# Substitutions in an antibody Fv against a MafI family immunity protein

An asparagine near the target's C-terminus sat at the centre of this site, in a loop that the starting antibody approached with both VH and VL. The target was a MafI family immunity protein from Spirosomataceae, possibly a single domain of it. Every structure and binding effect described here was computed, and none was measured.

Target sequence: MLQMIMNSLDTDIFDLIFKCSSLGLPEKDSNDARSYLENNERGLAFDTLLTQIYEYDILIDGDIYRQIEAIARELSINAEDYAFITKLIRPNTY

Starting Fv: VH: QVQLVESGGGLVKPGGSLRLSCAASGFTFSNSWMSWVRQAPGKGLEWVGRIKNKADGYTTDYAAPVKGRFTFSRDDSKNTLYLQMSSLKTEDTALYYCTTAEEDEDEPRGYTIYWGQGTLVTVSS VL: DIQMTQSPSSLSASVGDRVTITCRASQSIVDLLNWYQQKPGKAPKFLIYAASNLAGGVPSRFRGSGSGTDFTLTISSLQPEDFATYYCQQVFELPLTFGQGTKVEIK

Computed backbone of the complex, before any changes:
Amino acid sequence: MLQMIMNSLDTDIFDLIFKCSSLGLPEKDSNDARSYLENNERGLAFDTLLTQIYEYDILIDGDIYRQIEAIARELSINAEDYAFITKLIRPNTY
Amino acid sequence: QVQLVESGGGLVKPGGSLRLSCAASGFTFSNSWMSWVRQAPGKGLEWVGRIKNKADGYTTDYAAPVKGRFTFSRDDSKNTLYLQMSSLKTEDTALYYCTTAEEDEDEPRGYTIYWGQGTLVTVSS
Amino acid sequence: DIQMTQSPSSLSASVGDRVTITCRASQSIVDLLNWYQQKPGKAPKFLIYAASNLAGGVPSRFRGSGSGTDFTLTISSLQPEDFATYYCQQVFELPLTFGQGTKVEIK
Repeated sequence: MLQMIMNSLDTDIFDLIFKCSSLGLPEKDSNDARSYLENNERGLAFDTLLTQIYEYDILIDGDIYRQIEAIARELSINAEDYAFITKLIRPNTY
Repeated sequence: QVQLVESGGGLVKPGGSLRLSCAASGFTFSNSWMSWVRQAPGKGLEWVGRIKNKADGYTTDYAAPVKGRFTFSRDDSKNTLYLQMSSLKTEDTALYYCTTAEEDEDEPRGYTIYWGQGTLVTVSS
Repeated sequence: DIQMTQSPSSLSASVGDRVTITCRASQSIVDLLNWYQQKPGKAPKFLIYAASNLAGGVPSRFRGSGSGTDFTLTISSLQPEDFATYYCQQVFELPLTFGQGTKVEIK
């Protein structure tokens, strides 16, 4: 009961997918990531999401990057495995 | 060439009001985010806040010390940024710069930050 | 808020010296750090973006490095025109914050 209501990692990944979709990630790619997550494939959902925002050059802000870092820690993913995302961080000056 | 020219600074008593302007040229002003940075005499640089472009809804962000007292606005038809200051305090005494960033055409994710010359605001009894 | 701490606050050096200025962030800013040079009575001049990329027209004797929380600005051979105060600024999250500055004086 509490696990199903309070699964913060799944909620965090869904929230990240939503934010990326709002930034222009195509609906197909957003749906693919959500489908993996709905099938308990957290690692694949996350990896697919990061790969696709990079491929589409979806610029992110620091808050989204901190979400990515937090999710990566929960999934035990090393920083070097998602370091390519740092190229997408838009400075808060433009 | 990018040019930013601030004006409207002067001497004002605590509790007073003042309106600064920043006239811009040499770039597409309507596509830019604009910022204010201040520097108290003999001190370092302090970010005051930012106003986004039309596409991003003209949203504003203010540093905590000025929130509720300062209001940014812009007139894209005049290429002009404004800073309305109210309830001024002696600690608001500073040279006020406007700044903007321009993305580089030739360097991916490269950019340049441009500064005006600043306009001096002195808040004193 | 992310605090930026520069060291030293000031230094004196001779023409030709290698000068190193450090900037520390209170939490990671990845590489979203700018460096500026400010000469007396002038507006700041943009030197470096993303920790290590020289802005257009900046001499190659200037070099930025670092990521995370620890950053360095190096002038490999100090010139008379490099007398100035140098500021770092994080642009990772609001409020944008500057270091307190490092004044470089030529002996």

Numbering is sequential along each chain. Binder residues carry VH or VL, and all others belong to the target. The asparagine, Asn92, lay in a loop stretch from Ile89 to Tyr94, beside a helix bearing Gly62, Asp63, Tyr65 and Arg66. Each trial was made on the running best and compared with it.

## Trial 1: VH E103P

VH E103P left predicted affinity about the same. In CDR-H3, VH Glu103 had rested against Tyr94, which the proline only grazed. That contact apparently contributed little, and the starting design remained the running best.

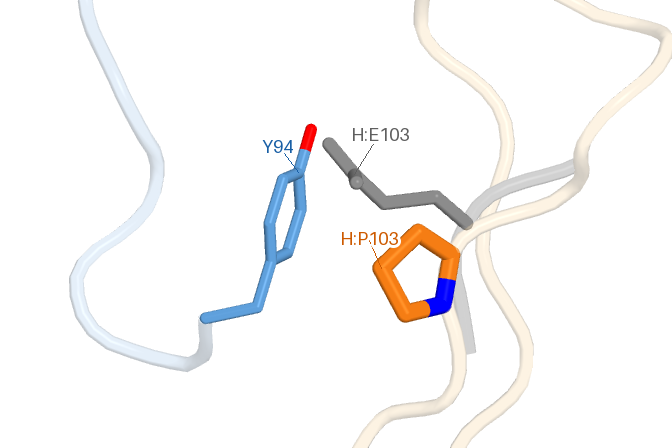
VH E103P beside Tyr94, with the old side chain gray, the new one orange and target residues blue, as in all close-ups. In every panel, a dashed line is a polar contact in that particular model; only those that persist from model to model count as bonds in the text.

## Trial 2: VL L32M

With VL L32M, predicted affinity was lower. Methionine at this CDR-L1 position touched Ile89 and Pro91 just as leucine had, so the contacts did not explain the drop. A flexible side chain may pay more to settle against this nonpolar patch. Leucine stayed.

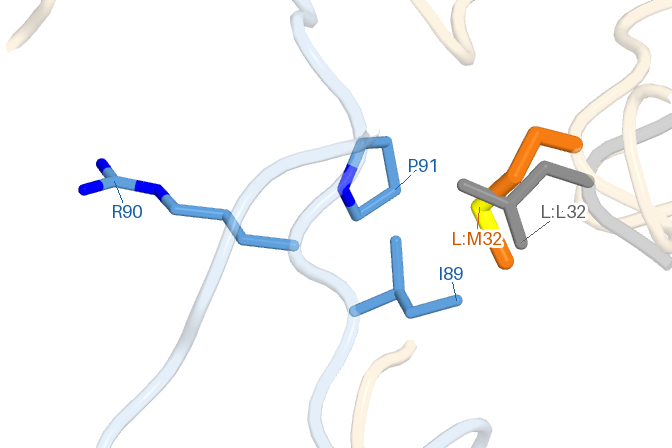
VL L32M with Ile89, Arg90 and Pro91.

## Trial 3: VH R109N and VL S28Q/L32Y

Combining VH R109N with VL S28Q/L32Y gave far lower predicted affinity. Previously, VH Arg109 had formed a salt bridge with Asp57, the VL Ser28 backbone had hydrogen-bonded to Arg66, and VL Leu32 had met Ile89 and Pro91. The variant could not be placed reliably on the target, so its contacts were unknown and no single substitution could be blamed. All were dropped.

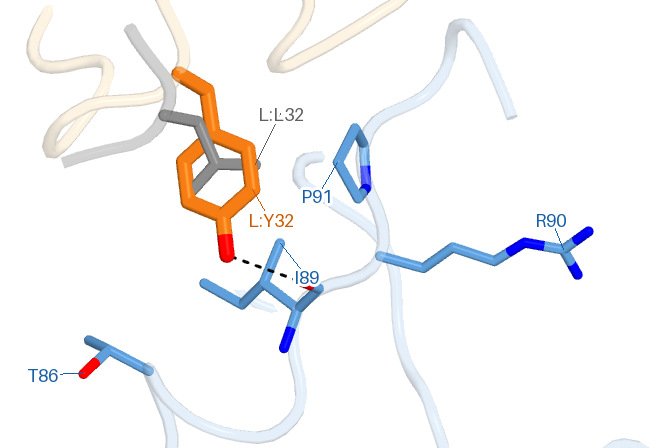
VL L32Y with Thr86, Ile89, Arg90 and Pro91.

## Trial 4: VL Q27E/F92P/E93P

Predicted affinity was lower for VL Q27E/F92P/E93P. The binder shifted, and VL position 27 traded a hydrogen bond with Arg66 for a salt bridge with Arg73. In CDR-L3, VL Pro92 kept the phenylalanine's contacts with Gly62 and Tyr65 and reached Tyr94, but lost Arg66, Ile89 and the backbone hydrogen bond to Asn92. VL Pro93 only brushed Arg66 and Glu69, where glutamate had paired with Arg66.

VH Arg50 also left Asn92 for Asp63. Prolines restrict the backbone and lack an amide hydrogen, so they may have disturbed the loop's fit, although neither was tested alone. The set was discarded.

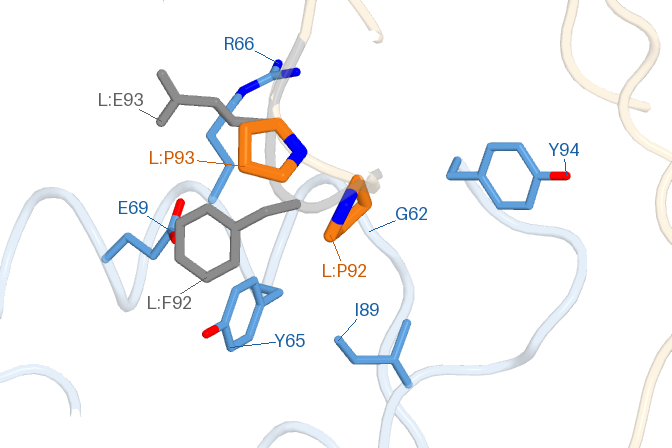
VL F92P/E93P with Gly62, Tyr65, Arg66, Glu69, Ile89 and Tyr94, the old binder laid onto the new pose.

## Trial 5: VH W33D

On its own, VH W33D gave lower predicted affinity. The CDR-H1 tryptophan had lain against Arg90, Asn92 and Tyr94, whereas aspartate hardly reached Thr93. New hydrogen bonds formed to Thr93 and the Tyr94 backbone, but VH Arg50 lost one to Asn92 and VH Arg109 lost its salt bridge. A small charged group probably could not replace the broad indole surface, and tryptophan stayed.

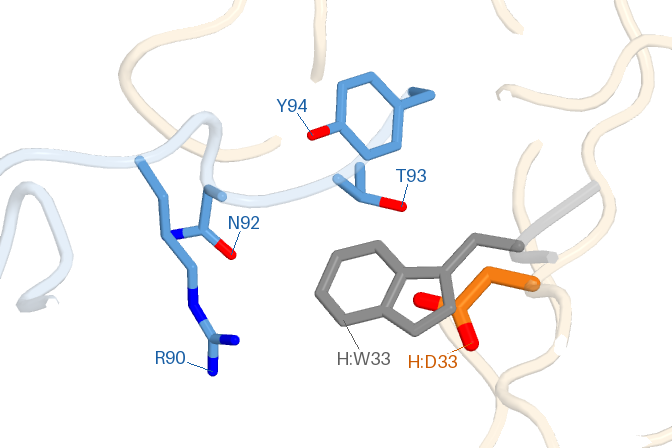
VH W33D with Arg90, Asn92, Thr93 and Tyr94.

## Trial 6: VH A101V and VL V30D/D31E

VH A101V together with VL V30D/D31E resulted in lower predicted affinity. VH Val101 touched Thr93 and Tyr94, as alanine had. VL Val30 had sat against Tyr65, Thr86 and Ile89, but aspartate made no lasting contact, and neither residue at VL position 31 engaged the target. VH Trp33 also moved off Arg90 and Asn92, and VH Arg109 parted from Asp57. Putting a charge by a largely nonpolar patch was a plausible cost, though not an isolated one. Nothing was kept.

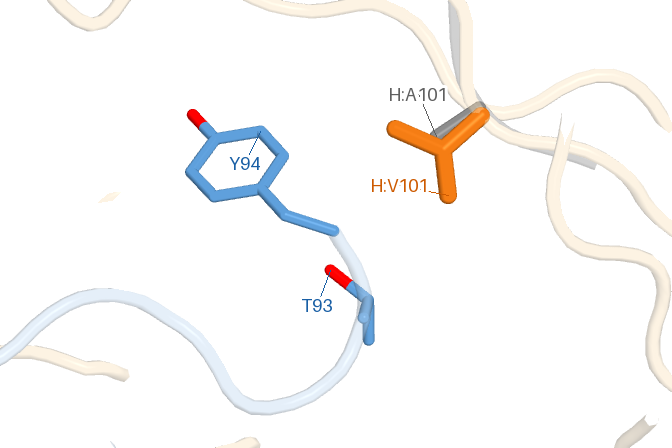
VH A101V with Thr93 and Tyr94, the old binder laid onto the new pose.

## Trial 7: VL E93V

VL E93V produced higher predicted affinity. The glutamate had formed a salt bridge with Arg66, but it also sat close to the negatively charged Asp63. Valine instead nestled against Gly62 and Arg66. Relief from repulsion, along with compact packing on the helix, seemingly outweighed losing the salt bridge and the VL Ser28 backbone bond to Arg66. A salt bridge has to be judged with its neighbours in view. This variant became the running best.

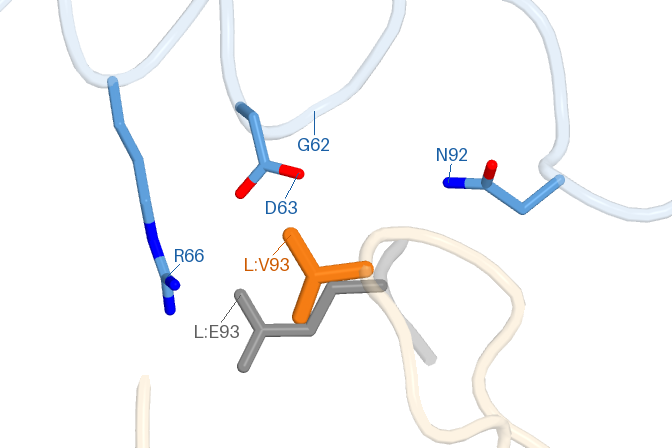
VL E93V with Gly62, Asp63, Arg66 and Asn92.

## Trial 8: VH A101V/E103K and VL L32F

For VH A101V/E103K plus VL L32F, predicted affinity came out higher. VH Val101 reached Thr93 and Tyr94, where alanine in the running best met only Tyr94. VH Lys103 kept the glutamate's contact with Tyr94 while reversing its charge. VL Phe32 retained Ile89 and Pro91 and added Arg90.

Elsewhere, VH Arg109 came against Arg90 despite their like charges, and VL Val93 gained Asp63, while VH Trp33 lost Asn92, VL Val30 lost Thr86 and VL Phe92 lost Tyr65. Fuller coverage of the target's loop may have helped, but the credit could not be divided. All three substitutions entered the running best.

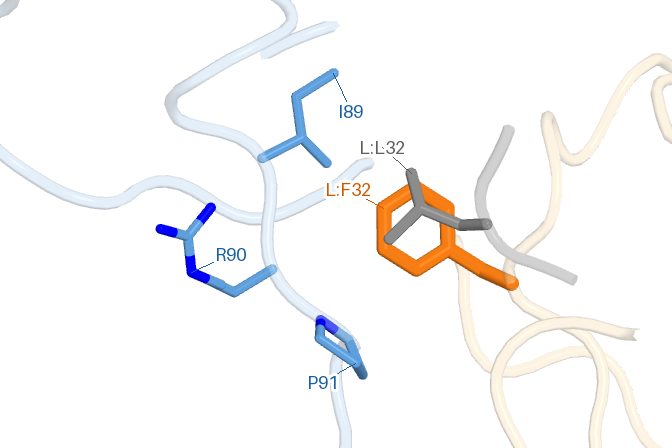
VL L32F with Ile89, Arg90 and Pro91.

## Trial 9: VH K103P and VL V30D/D31E

Adding VH K103P and VL V30D/D31E made predicted affinity lower. Proline gave up the lysine's contact with Tyr94, while VL positions 30 and 31 had no persistent contact before or after. Proline had been tolerated in place of glutamate, and the acidic pair had now appeared in two setbacks. That cast suspicion on the pair, but losing lysine could also have mattered. The running best stood.

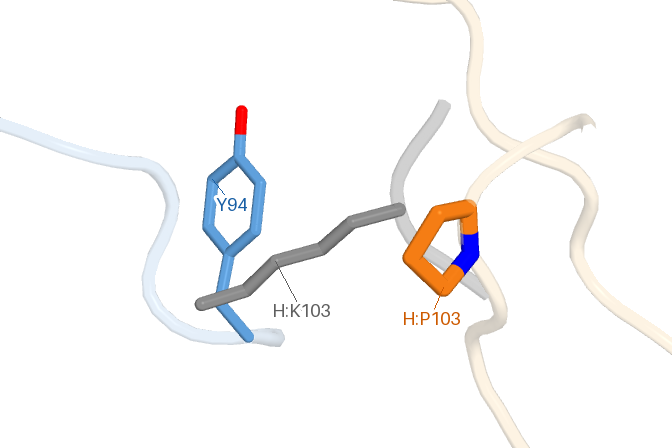
VH K103P with Tyr94.

## Trial 10: VH Y58G

Predicted affinity was essentially unchanged by VH Y58G. Neither tyrosine nor glycine at this CDR-H2 position held a contact with the target, which probably explained why a whole ring was dispensable. The substitution was not kept.

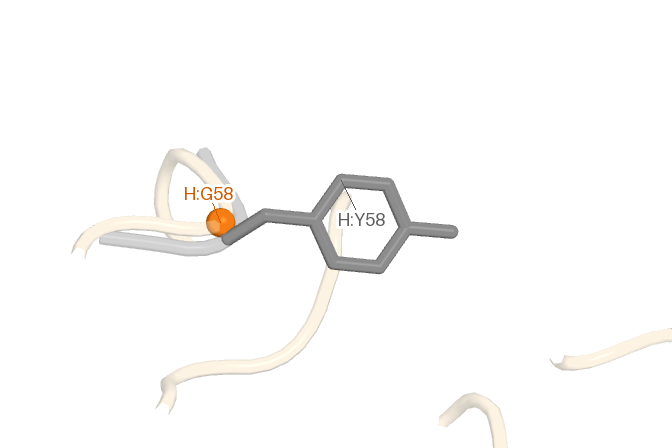
VH Y58G, with no target residue close enough to draw.

## Trial 11: VL L94F

After VL L94F, predicted affinity was far lower. Like leucine, phenylalanine touched Asn92 and hydrogen-bonded to Asp63 through its backbone. However, VH Arg50 lost a hydrogen bond to Asn92. The larger ring may have crowded the space where the two chains met around the asparagine, so leucine was retained.

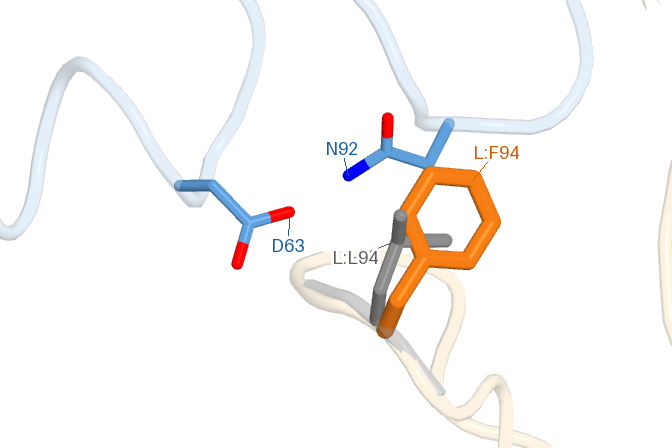
VL L94F with Asp63 and Asn92.

## Trial 12: VH G110A

VH G110A made no clear difference to predicted affinity. This CDR-H3 position had no stable target contact with either residue, and the loop apparently had room for a methyl group. Glycine stayed.

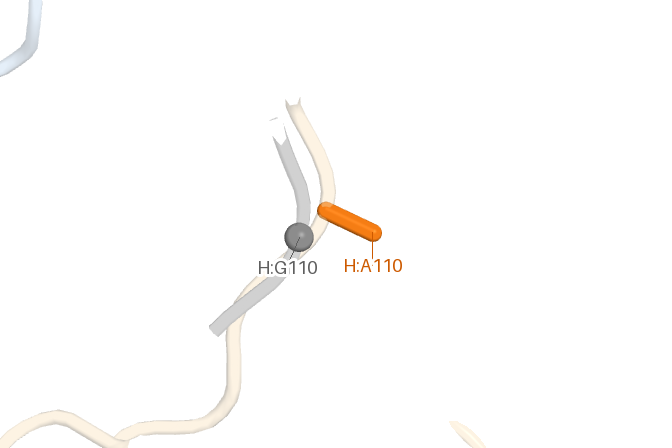
VH G110A, with no target residue near enough to show.

## Trial 13: VL V91T

With VL V91T, predicted affinity held roughly level. Threonine is close to valine in shape, and it preserved both the contact with Thr93 and the backbone-to-backbone hydrogen bond with Asn92. The added hydroxyl offered no evident benefit, and valine was kept.

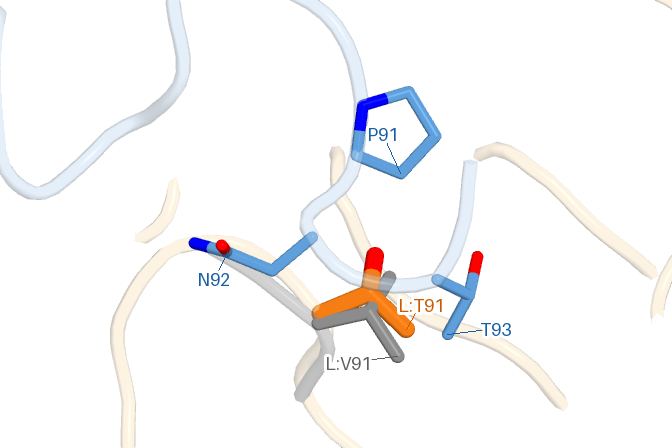
VL V91T with Pro91, Asn92 and Thr93.

## Trial 14: VL F32M

VL F32M led to far lower predicted affinity. Methionine still reached Ile89, Arg90 and Pro91, so the contacts alone could not account for it. Having now trailed both leucine and phenylalanine, it seemed too flexible or poorly shaped for this patch. A flat ring may also stack better against Pro91. Phenylalanine remained.

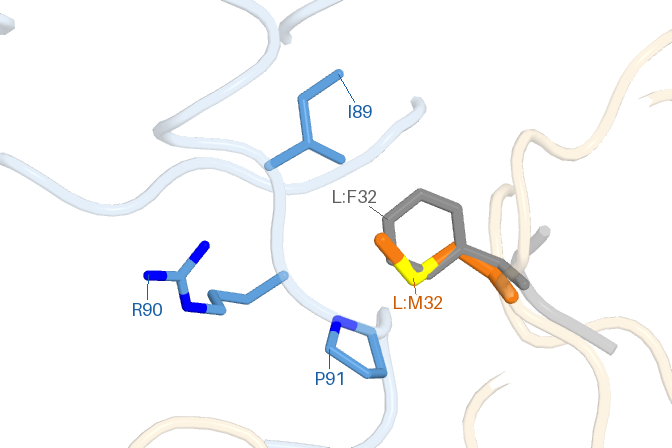
VL F32M with Ile89, Arg90 and Pro91.

## Trial 15: VH Y111R and VL F92S/L96I

Predicted affinity was far lower with VH Y111R and VL F92S/L96I. Beforehand, VH Tyr111 had touched Pro91 and VL Leu96 had touched Asn92. VL Phe92 had covered Gly62, Arg66 and Ile89, with backbone hydrogen bonds to Gly62 and Asn92. No trustworthy binding arrangement emerged for the variant. Removing aromatic surface was a likely cost, but the effects could not be separated, and none of these substitutions was kept.

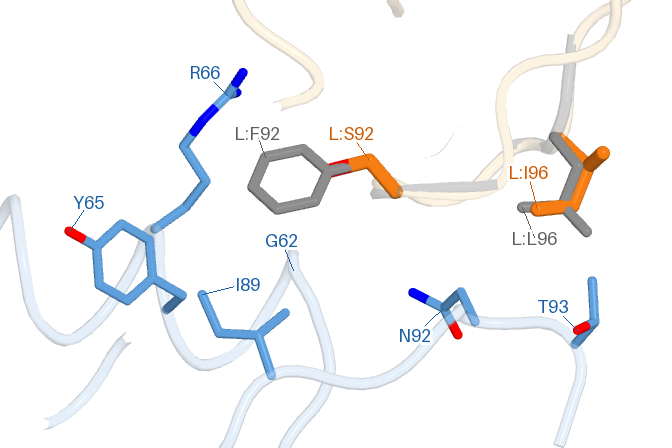
VL F92S/L96I with Gly62, Tyr65, Arg66, Ile89, Asn92 and Thr93, the variant laid onto the earlier design's pose.

## The resulting design

The overall best came from trial 8 and carried VH A101V/E103K and VL L32F/E93V. Its predicted affinity was far higher than the starting design's, and its interface was modelled with confidence.

Final Fv: VH: QVQLVESGGGLVKPGGSLRLSCAASGFTFSNSWMSWVRQAPGKGLEWVGRIKNKADGYTTDYAAPVKGRFTFSRDDSKNTLYLQMSSLKTEDTALYYCTTVEKDEDEPRGYTIYWGQGTLVTVSS VL: DIQMTQSPSSLSASVGDRVTITCRASQSIVDFLNWYQQKPGKAPKFLIYAASNLAGGVPSRFRGSGSGTDFTLTISSLQPEDFATYYCQQVFVLPLTFGQGTKVEIK

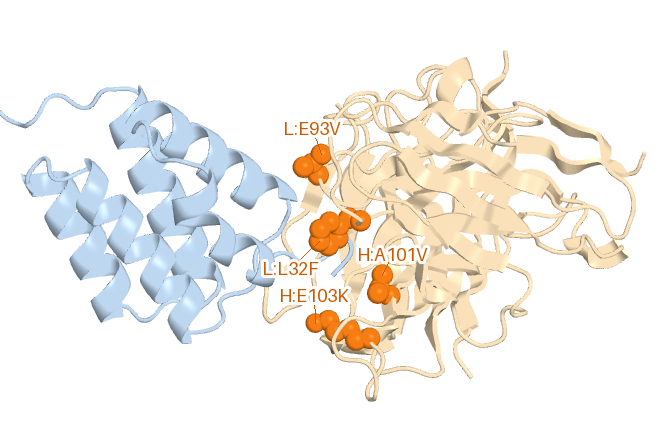
The whole final complex, with the target pale blue, the binder pale orange and side chains that differ from the start as orange spheres.

## What this target wants from a binder

The predictions favored a close fit around Asn92, with hydrogen bonds from VH Arg50 and the backbone of VL positions 91 and 92, and leucines at VL 94 and 96 alongside. VL 91 accepted valine or threonine.

They also favored aromatic cover for the rest of that loop: VL Phe32 over Ile89, Arg90 and Pro91, and VH Trp33 against Thr93 and Tyr94. VH Tyr111 met Pro91 and VL Phe92 bridged loop and helix, although neither was tested alone. Facing Asp63 and Arg66, a small nonpolar valine at VL 93 was preferred to glutamate. VH Val101 and VH Lys103, by Tyr94, were supported only in combination, while VH 58 and 110 tolerated the changes tried.

The clearest things to avoid, on these predictions, were methionine at VL 32, phenylalanine at VL 94 and aspartate at VH 33. Prolines at VL 92 and 93 and the VL V30D/D31E pair also looked unfavorable, but only on evidence from combined substitutions.